Target, a type II toxin-antitoxin system RelE/ParE family toxin from Pseudomonadota: MELKWTSKALSDLARLYDFLVLASKPAAARTVQSLTQAPVILLTHPRMGEQLFQFEPREVRRIFTGEYEIRYELTGQTIYVLRLWYTRENR

Starting antibody Fv: VH: EVQLVESGGGLVKPGGSLRLSCAASGFTFSYYWMHWVRQTPEKRLEWVATISYGGLLIYFPDSVKGRFTISRDNAKNSLYLQMNSLRAEDTAVYYCAREDLLDSSGEPYVMAVWGQGTTVTVSS VL: DIVMTQTPLSLSVTPGQPASISCKSSQRLEDLEGQVYLNWYLQKPGQSPQLLIYYDSYRFSGVPDRFSGSGSGTDFTLKISRVEAEDVGVYYCMQNYLIRHTFGGGTKVEIK

Structure prediction before any mutation:
Amino acid sequence: MELKWTSKALSDLARLYDFLVLASKPAAARTVQSLTQAPVILLTHPRMGEQLFQFEPREVRRIFTGEYEIRYELTGQTIYVLRLWYTRENR
Amino acid sequence: EVQLVESGGGLVKPGGSLRLSCAASGFTFSYYWMHWVRQTPEKRLEWVATISYGGLLIYFPDSVKGRFTISRDNAKNSLYLQMNSLRAEDTAVYYCAREDLLDSSGEPYVMAVWGQGTTVTVSS
Amino acid sequence: DIVMTQTPLSLSVTPGQPASISCKSSQRLEDLEGQVYLNWYLQKPGQSPQLLIYYDSYRFSGVPDRFSGSGSGTDFTLKISRVEAEDVGVYYCMQNYLIRHTFGGGTKVEIK
Repeated sequence: MELKWTSKALSDLARLYDFLVLASKPAAARTVQSLTQAPVILLTHPRMGEQLFQFEPREVRRIFTGEYEIRYELTGQTIYVLRLWYTRENR
Repeated sequence: EVQLVESGGGLVKPGGSLRLSCAASGFTFSYYWMHWVRQTPEKRLEWVATISYGGLLIYFPDSVKGRFTISRDNAKNSLYLQMNSLRAEDTAVYYCAREDLLDSSGEPYVMAVWGQGTTVTVSS
Repeated sequence: DIVMTQTPLSLSVTPGQPASISCKSSQRLEDLEGQVYLNWYLQKPGQSPQLLIYYDSYRFSGVPDRFSGSGSGTDFTLKISRVEAEDVGVYYCMQNYLIRHTFGGGTKVEIK
């Protein structure tokens, strides 16, 4: 199992940092670090996330960490982190 | 006028160090992700480093990870690449590149603005 | 890393004739919304790379409409409908689907 970050997911992470830093720079930094590490569990539990069936035949799933959603795709032996959102963010 | 100007290249022996600089002008530097890309003598293009606009997110390929450090000073509109433990395969022209937003949705980003490059030669 | 394979390595083209450059990726470059993360660059002699086509088929600002990109799956093509002297240089495809950006090996276009 490999974990790979799409450019779009990293762009999402940067936008989340900018939102969070308005309240607290140290808290924003801790949150971004936590979100960067959160998908690592998928290397051992790749299907723990809720499947999003509208994307079939692509296997797209989501997990939550705190108030954030992480959307990922499982393809062969690789997990692609696709997107990250604050759960109360309009999408 | 949008400009990126690289400097700090030169001749260095294997195992040596160099620090490259990229001076940005004509735009709000702190709004953009920045990259370093190198071009080998064989004319291959290789991505070398990425830094987010806040400096928090930093990425390298395995070939330079642990040897290269990327940083930025948004107050001075400057991007840096510290290269340590240099090897012959690091010989290249090094470009800095700005990642531009090319879609009004705010999502697609592409390296659209490149500097003129600075040459690094690693040779005994 | 995503391997980008370009063919041919070089082209020698009579002015006014079409040219076609192929790029193959080792995996799909399409996101869930259908956007394709395949870009084309031209490096003219003595210059830095310049963006030509982004996201498979979109021409960057100021790029002539004789340049067009297309592709499906892992196979992508850059076409020049009528090659001009100013089109001489090395063409590179590049994927930015992953943060670990990778480039094709380049295709040199010359006028014969």

Binder residues carry H: or L: for the heavy or light chain and are numbered sequentially along each; target residues have no prefix. The heavy chain covered a helical patch formed by L10, L13, A14, Y17, D18 and V32, with CDR-H3 beside K8. CDR-L3 ran along K4 to S7, while CDR-L1 reached F55, V60, Y80, L82 and the charged R58 and E73. All structures and outcomes here were computed, and none was confirmed by experiment.

## Design 1

The first design carried H:L56A + H:E107D + L:H101R. H:L56 in CDR-H2 had rested against Y17 and V32, H:E107 in CDR-H3 had formed a salt bridge with K8, and L:H101 in CDR-L3 had grazed S7.

The set was predicted to stabilize the complex and became the working design. H:A56 kept only Y17, H:D107 lightly touched K8 and R15, and L:R101 still grazed S7. These thinner contacts did not explain the gain.

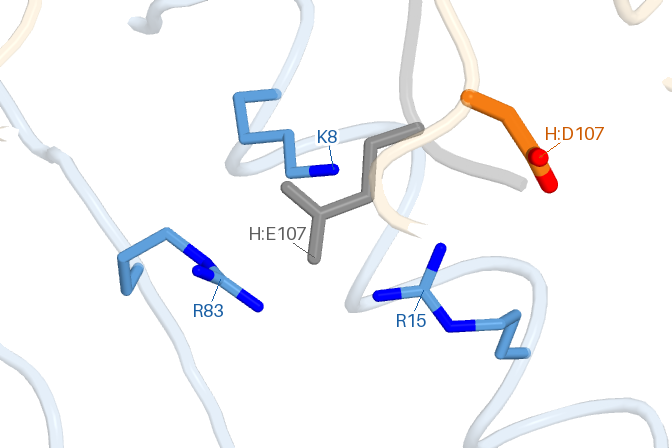
H:E107D near K8, R15 and R83, with the old side chain gray, the new one orange and target residues blue. Only one of the repeated predictions is pictured each time, with dashes for its possible hydrogen bonds; some don't hold up in repeat predictions, and the text doesn't count them.

## Design 2

H:G54S + L:Q35N changed positions in CDR-H2 and CDR-L1 that had made no lasting contact with the target.

Predicted to stabilize the complex, both mutations were kept. H:S54 brushed Y17, and L:N35 stayed clear. Elsewhere, L:E33 gained a salt bridge with R83 and L:I99 settled against W5, while H:Y53 lost its hydrogen bond to the A14 backbone. A small shift in the loops may have helped, but neither mutation could be credited alone.

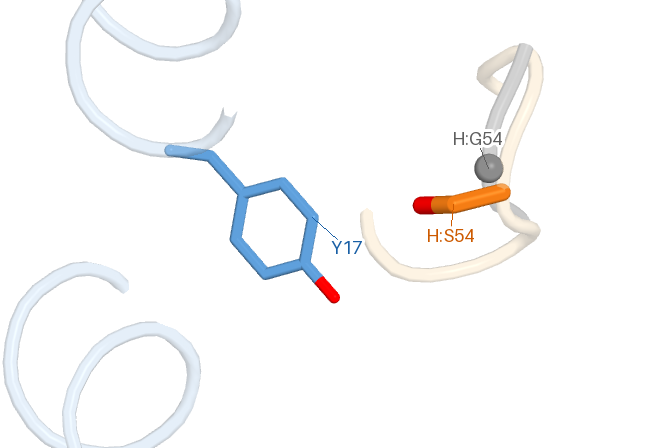
H:G54S beside Y17.

## Design 3

Next came H:S54K + L:D31K + L:L32I. H:S54 had lightly touched Y17, as L:D31 had R58, while L:L32 in CDR-L1 had nestled among F55, R58, V60 and L82.

This combination was predicted to destabilize the complex severely and was dropped. It could not be placed reliably on the target, so its contacts were unknown. A lysine near R58 may have been repelled, and the branched isoleucine may have fitted the leucine's site poorly.

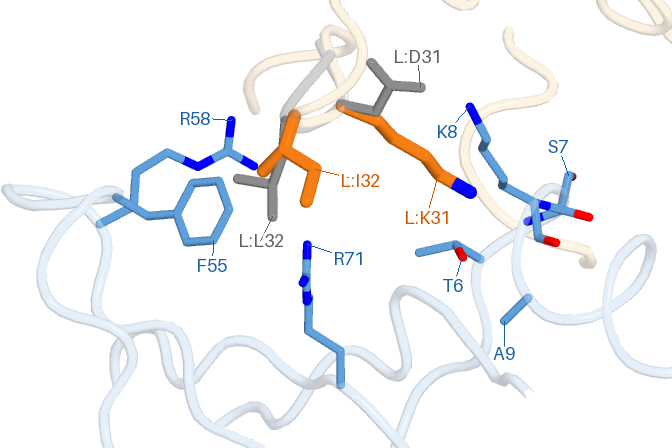
L:L32I and L:D31K laid onto the earlier design's pose, near K8, F55, R58 and R71.

## Design 4

L:Y97F removed one hydroxyl from CDR-L3. The tyrosine had lain against T6 and shared a backbone-to-backbone hydrogen bond with S7.

The mutation was predicted to destabilize the complex greatly, so tyrosine stayed. L:F97 retained both contacts, which left the loss unexplained. The hydroxyl may have suited the polar surroundings near R58 and E73, although no steady bond to either was seen.

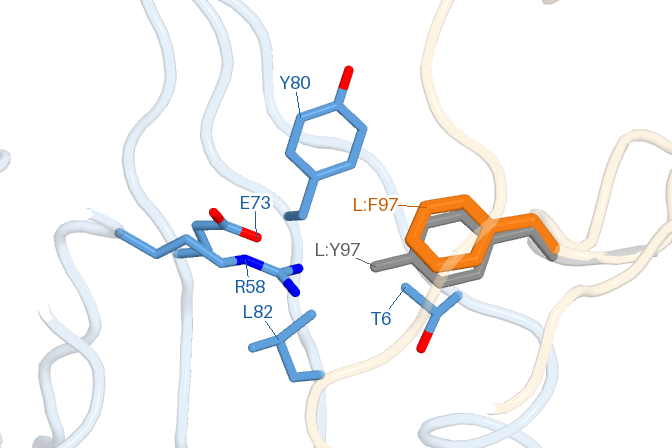
L:Y97F with T6, R58, E73, Y80 and L82.

## Design 5

In H:W33Q + H:S52T + H:G106E, each heavy-chain CDR received a mutation. H:W33 had covered L10 and A14, whereas H:S52 and H:G106 had no regular partner.

Together they were predicted to stabilize the complex, and all three entered the working design. H:Q33 only grazed L10, but H:T52 now pressed against L10 and A14. H:E106 made no steady contact, and H:Y53 lost its hydrogen bond to D18. Threonine's extra methyl group plausibly took over some of the tryptophan's nonpolar packing, though its contribution was not isolated.

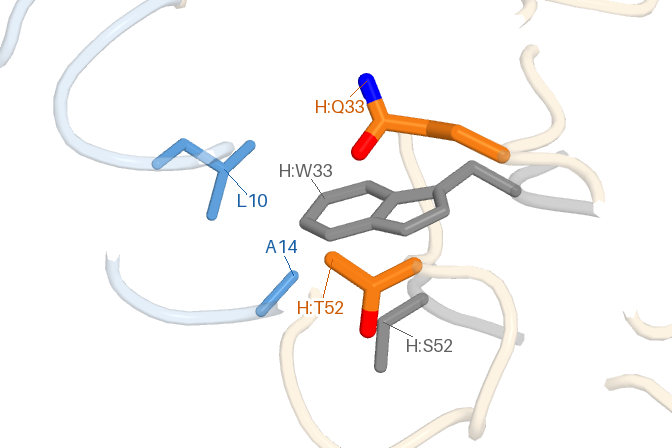
H:W33Q and H:S52T beside L10 and A14.

## Design 6

H:Y59R + H:L101D + L:L98R introduced three charges. H:Y59 had leaned on L10, L:L98 had lain across K4, T6 and Y80, and H:L101 had stayed off the target.

The design was set aside, as it was predicted to destabilize the complex strongly. No dependable binding arrangement emerged. Arginine was probably a poor match for the nonpolar L10 or the positive K4, and the aspartate could have disturbed CDR-H3.

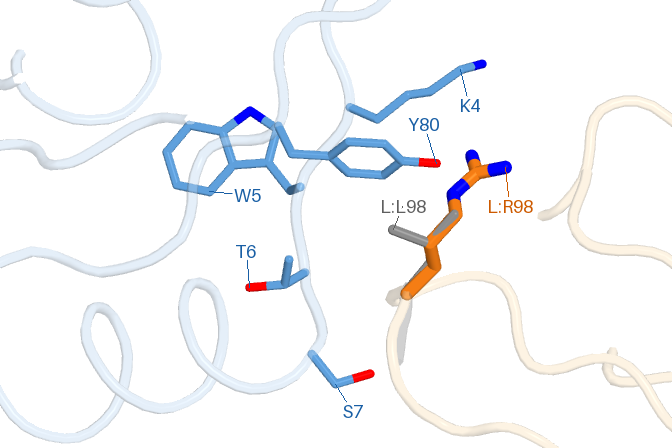
L:L98R with K4, W5, T6, S7 and Y80.

## Design 7

H:Y53V + H:A56F + H:L57S reshaped CDR-H2. H:Y53 had contacted A14 and D18 and was again hydrogen-bonded to the A14 backbone. H:A56 had touched Y17, and H:L57 had rested on L10 and L13.

These mutations were predicted to destabilize the complex and were not kept. H:F56 reached Y17, A29 and V32, but H:V53 and H:S57 lost hold of the target, and H:T52 left A14. The larger ring apparently could not offset the packing lost along the helix.

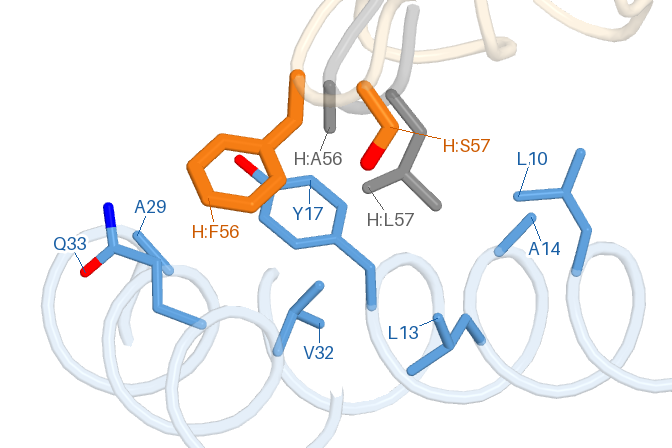
H:A56F and H:L57S with L10, L13, Y17, A29 and V32.

## Design 8

H:L57K + L:N96R replaced the leucine lying on L10 and L13 and a CDR-L3 asparagine that had formed a backbone hydrogen bond with S7.

The pair was predicted to destabilize the complex sharply, leaving the working design unchanged. Its position on the target was uncertain. Burying lysine against two leucines was likely costly, and arginine may have crowded the loop at S7.

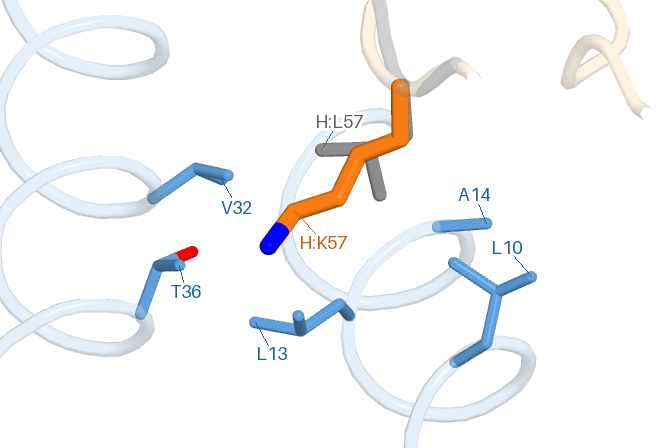
H:L57K laid onto the earlier design's pose, near L10, L13, A14 and V32.

## Design 9

H:Y53S + H:D107P + L:I99R altered three loops. H:Y53 had engaged A14 and D18, and H:D107 had no steady partner at this stage. L:I99 had packed against W5 and L10, with its backbone hydrogen-bonded to that of W5.

Predicted to destabilize the complex by a wide margin, the set was discarded. There was no trustworthy structure to inspect. Arginine in the hydrophobic site at W5 and L10 was a plausible cause, though proline could also have distorted CDR-H3.

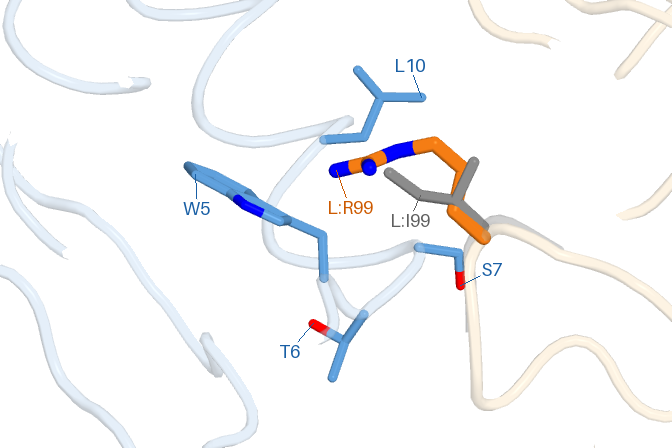
L:I99R laid onto the earlier design's pose, with W5, T6, S7 and L10.

## Design 10

L:Y37N shortened a CDR-L1 residue that had only skimmed S7 and K8.

The change was predicted to destabilize the complex and was not adopted. L:N37 made no lasting contact, and L:L32 lost its packing against R58, although H:Y109 gained a hydrogen bond to S11. The aromatic ring may have mattered as a support for CDR-L1.

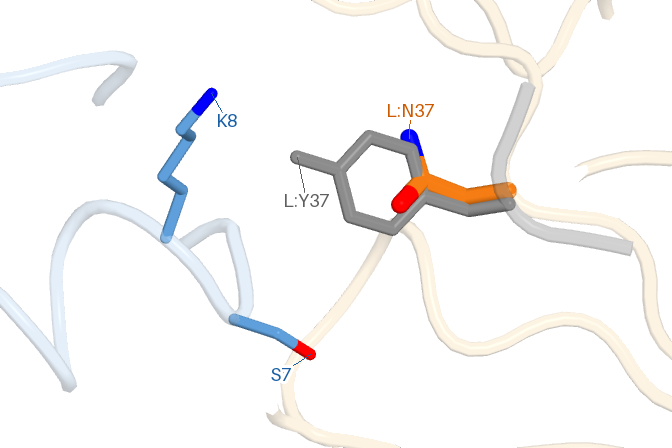
L:Y37N beside S7 and K8.

## Design 11

This design combined H:Y53S + L:D31N + L:Y97L. H:Y53 had contacted A14 and D18, L:D31 had made a backbone hydrogen bond with R58, and L:Y97 had touched T6 while bonding to S7 through the backbone.

The three were predicted to destabilize the complex, and the working design stood. The backbone bonds to R58 and S7 survived, but L:L97 no longer packed against T6, and H:S53 merely grazed D18. Losing the tyrosine at L:97 was a likely contributor, given design 4.

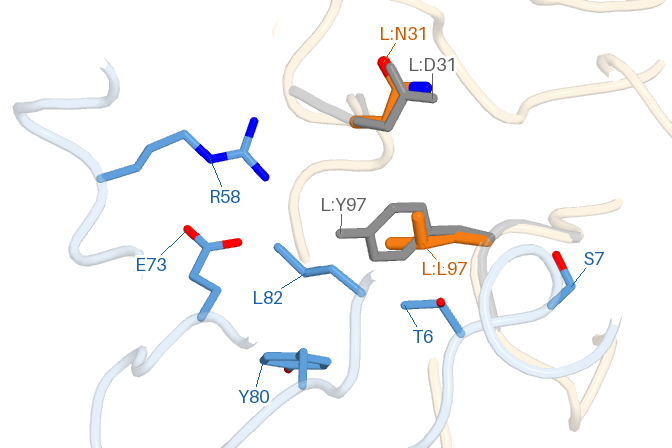
L:Y97L and L:D31N with T6, S7, R58 and E73.

## Design 12

H:Y53S was then made alone, removing the tyrosine that had lain against A14 and D18 and hydrogen-bonded to the A14 backbone.

By itself, it was predicted to stabilize the complex and was carried forward. H:S53 only brushed D18, so direct contacts did not account for the gain; a smaller residue may have let CDR-H2 settle more comfortably. The result suggested that the accompanying mutations were responsible for the losses in designs 9 and 11.

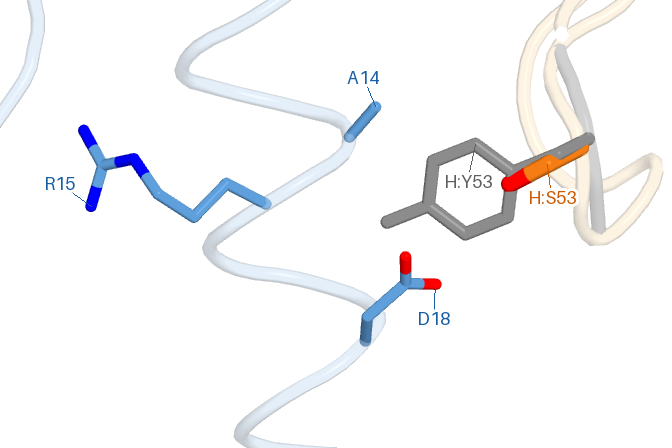
H:Y53S near A14, R15 and D18.

## Design 13

H:L57I + L:D31S followed. H:L57 had by now spread over L10, L13, A14 and V32, and L:D31 had kept its backbone hydrogen bond with R58.

Predicted stability was about the same, and the working design was retained. H:I57 held L10, L13 and V32 but lost A14, while L:S31 just touched R58. Another aliphatic side chain seemed acceptable at H:57, and the negative charge at L:31 appeared dispensable.

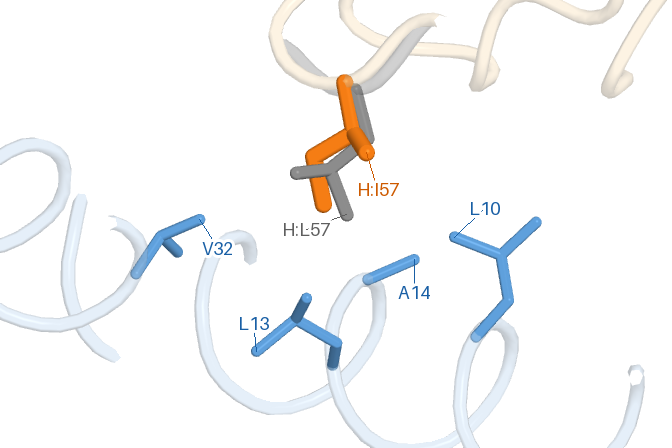
H:L57I with L10, L13, A14 and V32.

## Design 14

H:S54N + H:D107M + L:R28S removed two charges. H:S54 had rested on Y17, and H:D107 had formed a salt bridge with K8. L:R28 had paired with E73 while lying against the like-charged R58.

The mutations were predicted to destabilize the complex, and none was kept. H:N54 retained Y17 and added a hydrogen bond to D18, but H:M107 scarcely reached K8 and L:S28 lost contact. The new bond may not have compensated for the missing salt bridges.

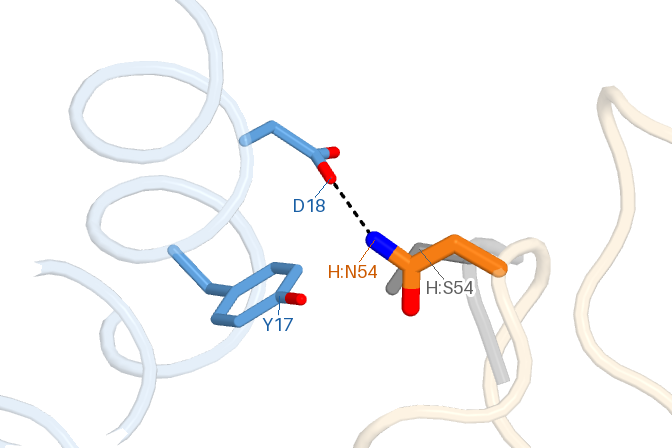
H:S54N beside Y17 and D18.

## Design 15

H:E106D + L:R28S changed a glutamate that had made a backbone hydrogen bond with K8, along with the arginine that had touched R58 and bridged to E73.

The pair was predicted to leave stability essentially unchanged and was not taken up. H:D106 kept the K8 bond and gained a salt bridge with R83, while L:S28 again had no partner. Either one bridge replaced the other, or L:R28 had contributed little because repulsion from R58 offset its attraction to E73.

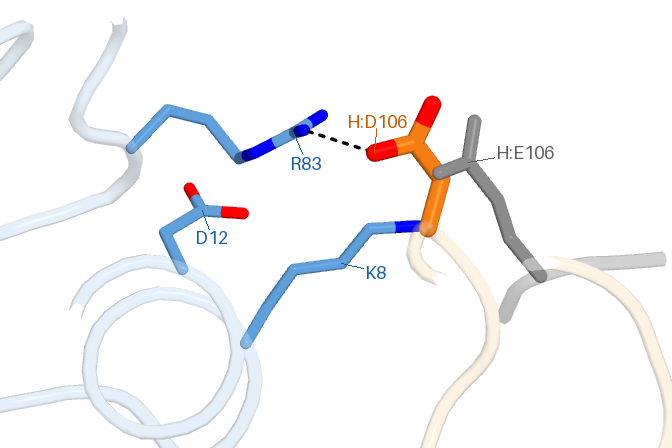
H:E106D with K8, D12 and R83.

## The resulting binder

Design 12 was the best overall: VH: EVQLVESGGGLVKPGGSLRLSCAASGFTFSYYQMHWVRQTPEKRLEWVATITSSGALIYFPDSVKGRFTISRDNAKNSLYLQMNSLRAEDTAVYYCAREDLLDSSEDPYVMAVWGQGTTVTVSS VL: DIVMTQTPLSLSVTPGQPASISCKSSQRLEDLEGNVYLNWYLQKPGQSPQLLIYYDSYRFSGVPDRFSGSGSGTDFTLKISRVEAEDVGVYYCMQNYLIRRTFGGGTKVEIK

It carried H:W33Q + H:S52T + H:Y53S + H:G54S + H:L56A + H:G106E + H:E107D + L:Q35N + L:H101R, which together were predicted to stabilize the complex greatly relative to the start.

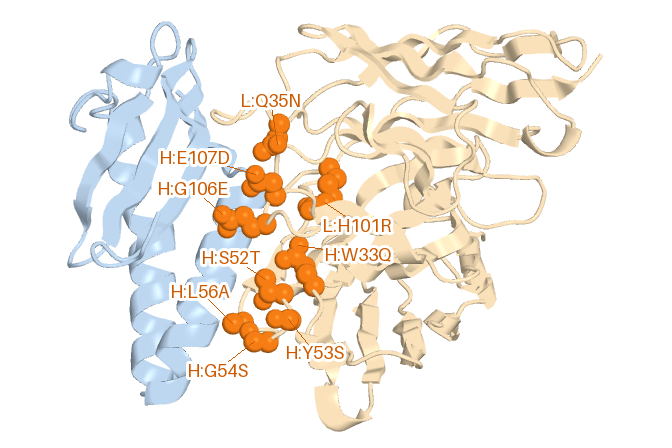
The whole final complex, with the target pale blue, the binder pale orange and side chains that differ from the start as orange spheres.

## What the target wanted

The predictions favored nonpolar cover for the helical patch: leucine or isoleucine at H:57 against L10, L13 and V32, with H:Y59 beside L10. Small residues at H:53, H:54 and H:56 suited the rest of CDR-H2, the latter two meeting Y17. Acidic residues at H:106 and H:107 complemented the region around K8.

On the light chain, the favored designs kept the CDR-L3 backbone bonds to W5 and S7, tyrosine specifically at L:97, and aliphatic side chains at L:98 and L:99. They also kept L:L32 among F55, R58, V60 and L82, possibly supported by L:Y37.

The predictions argued against replacing L:Y97 or L:Y37, and against lysine or arginine at the hydrophobic contact positions, although those charges were only tried alongside other mutations. Extra contacts alone were a poor guide to predicted stability.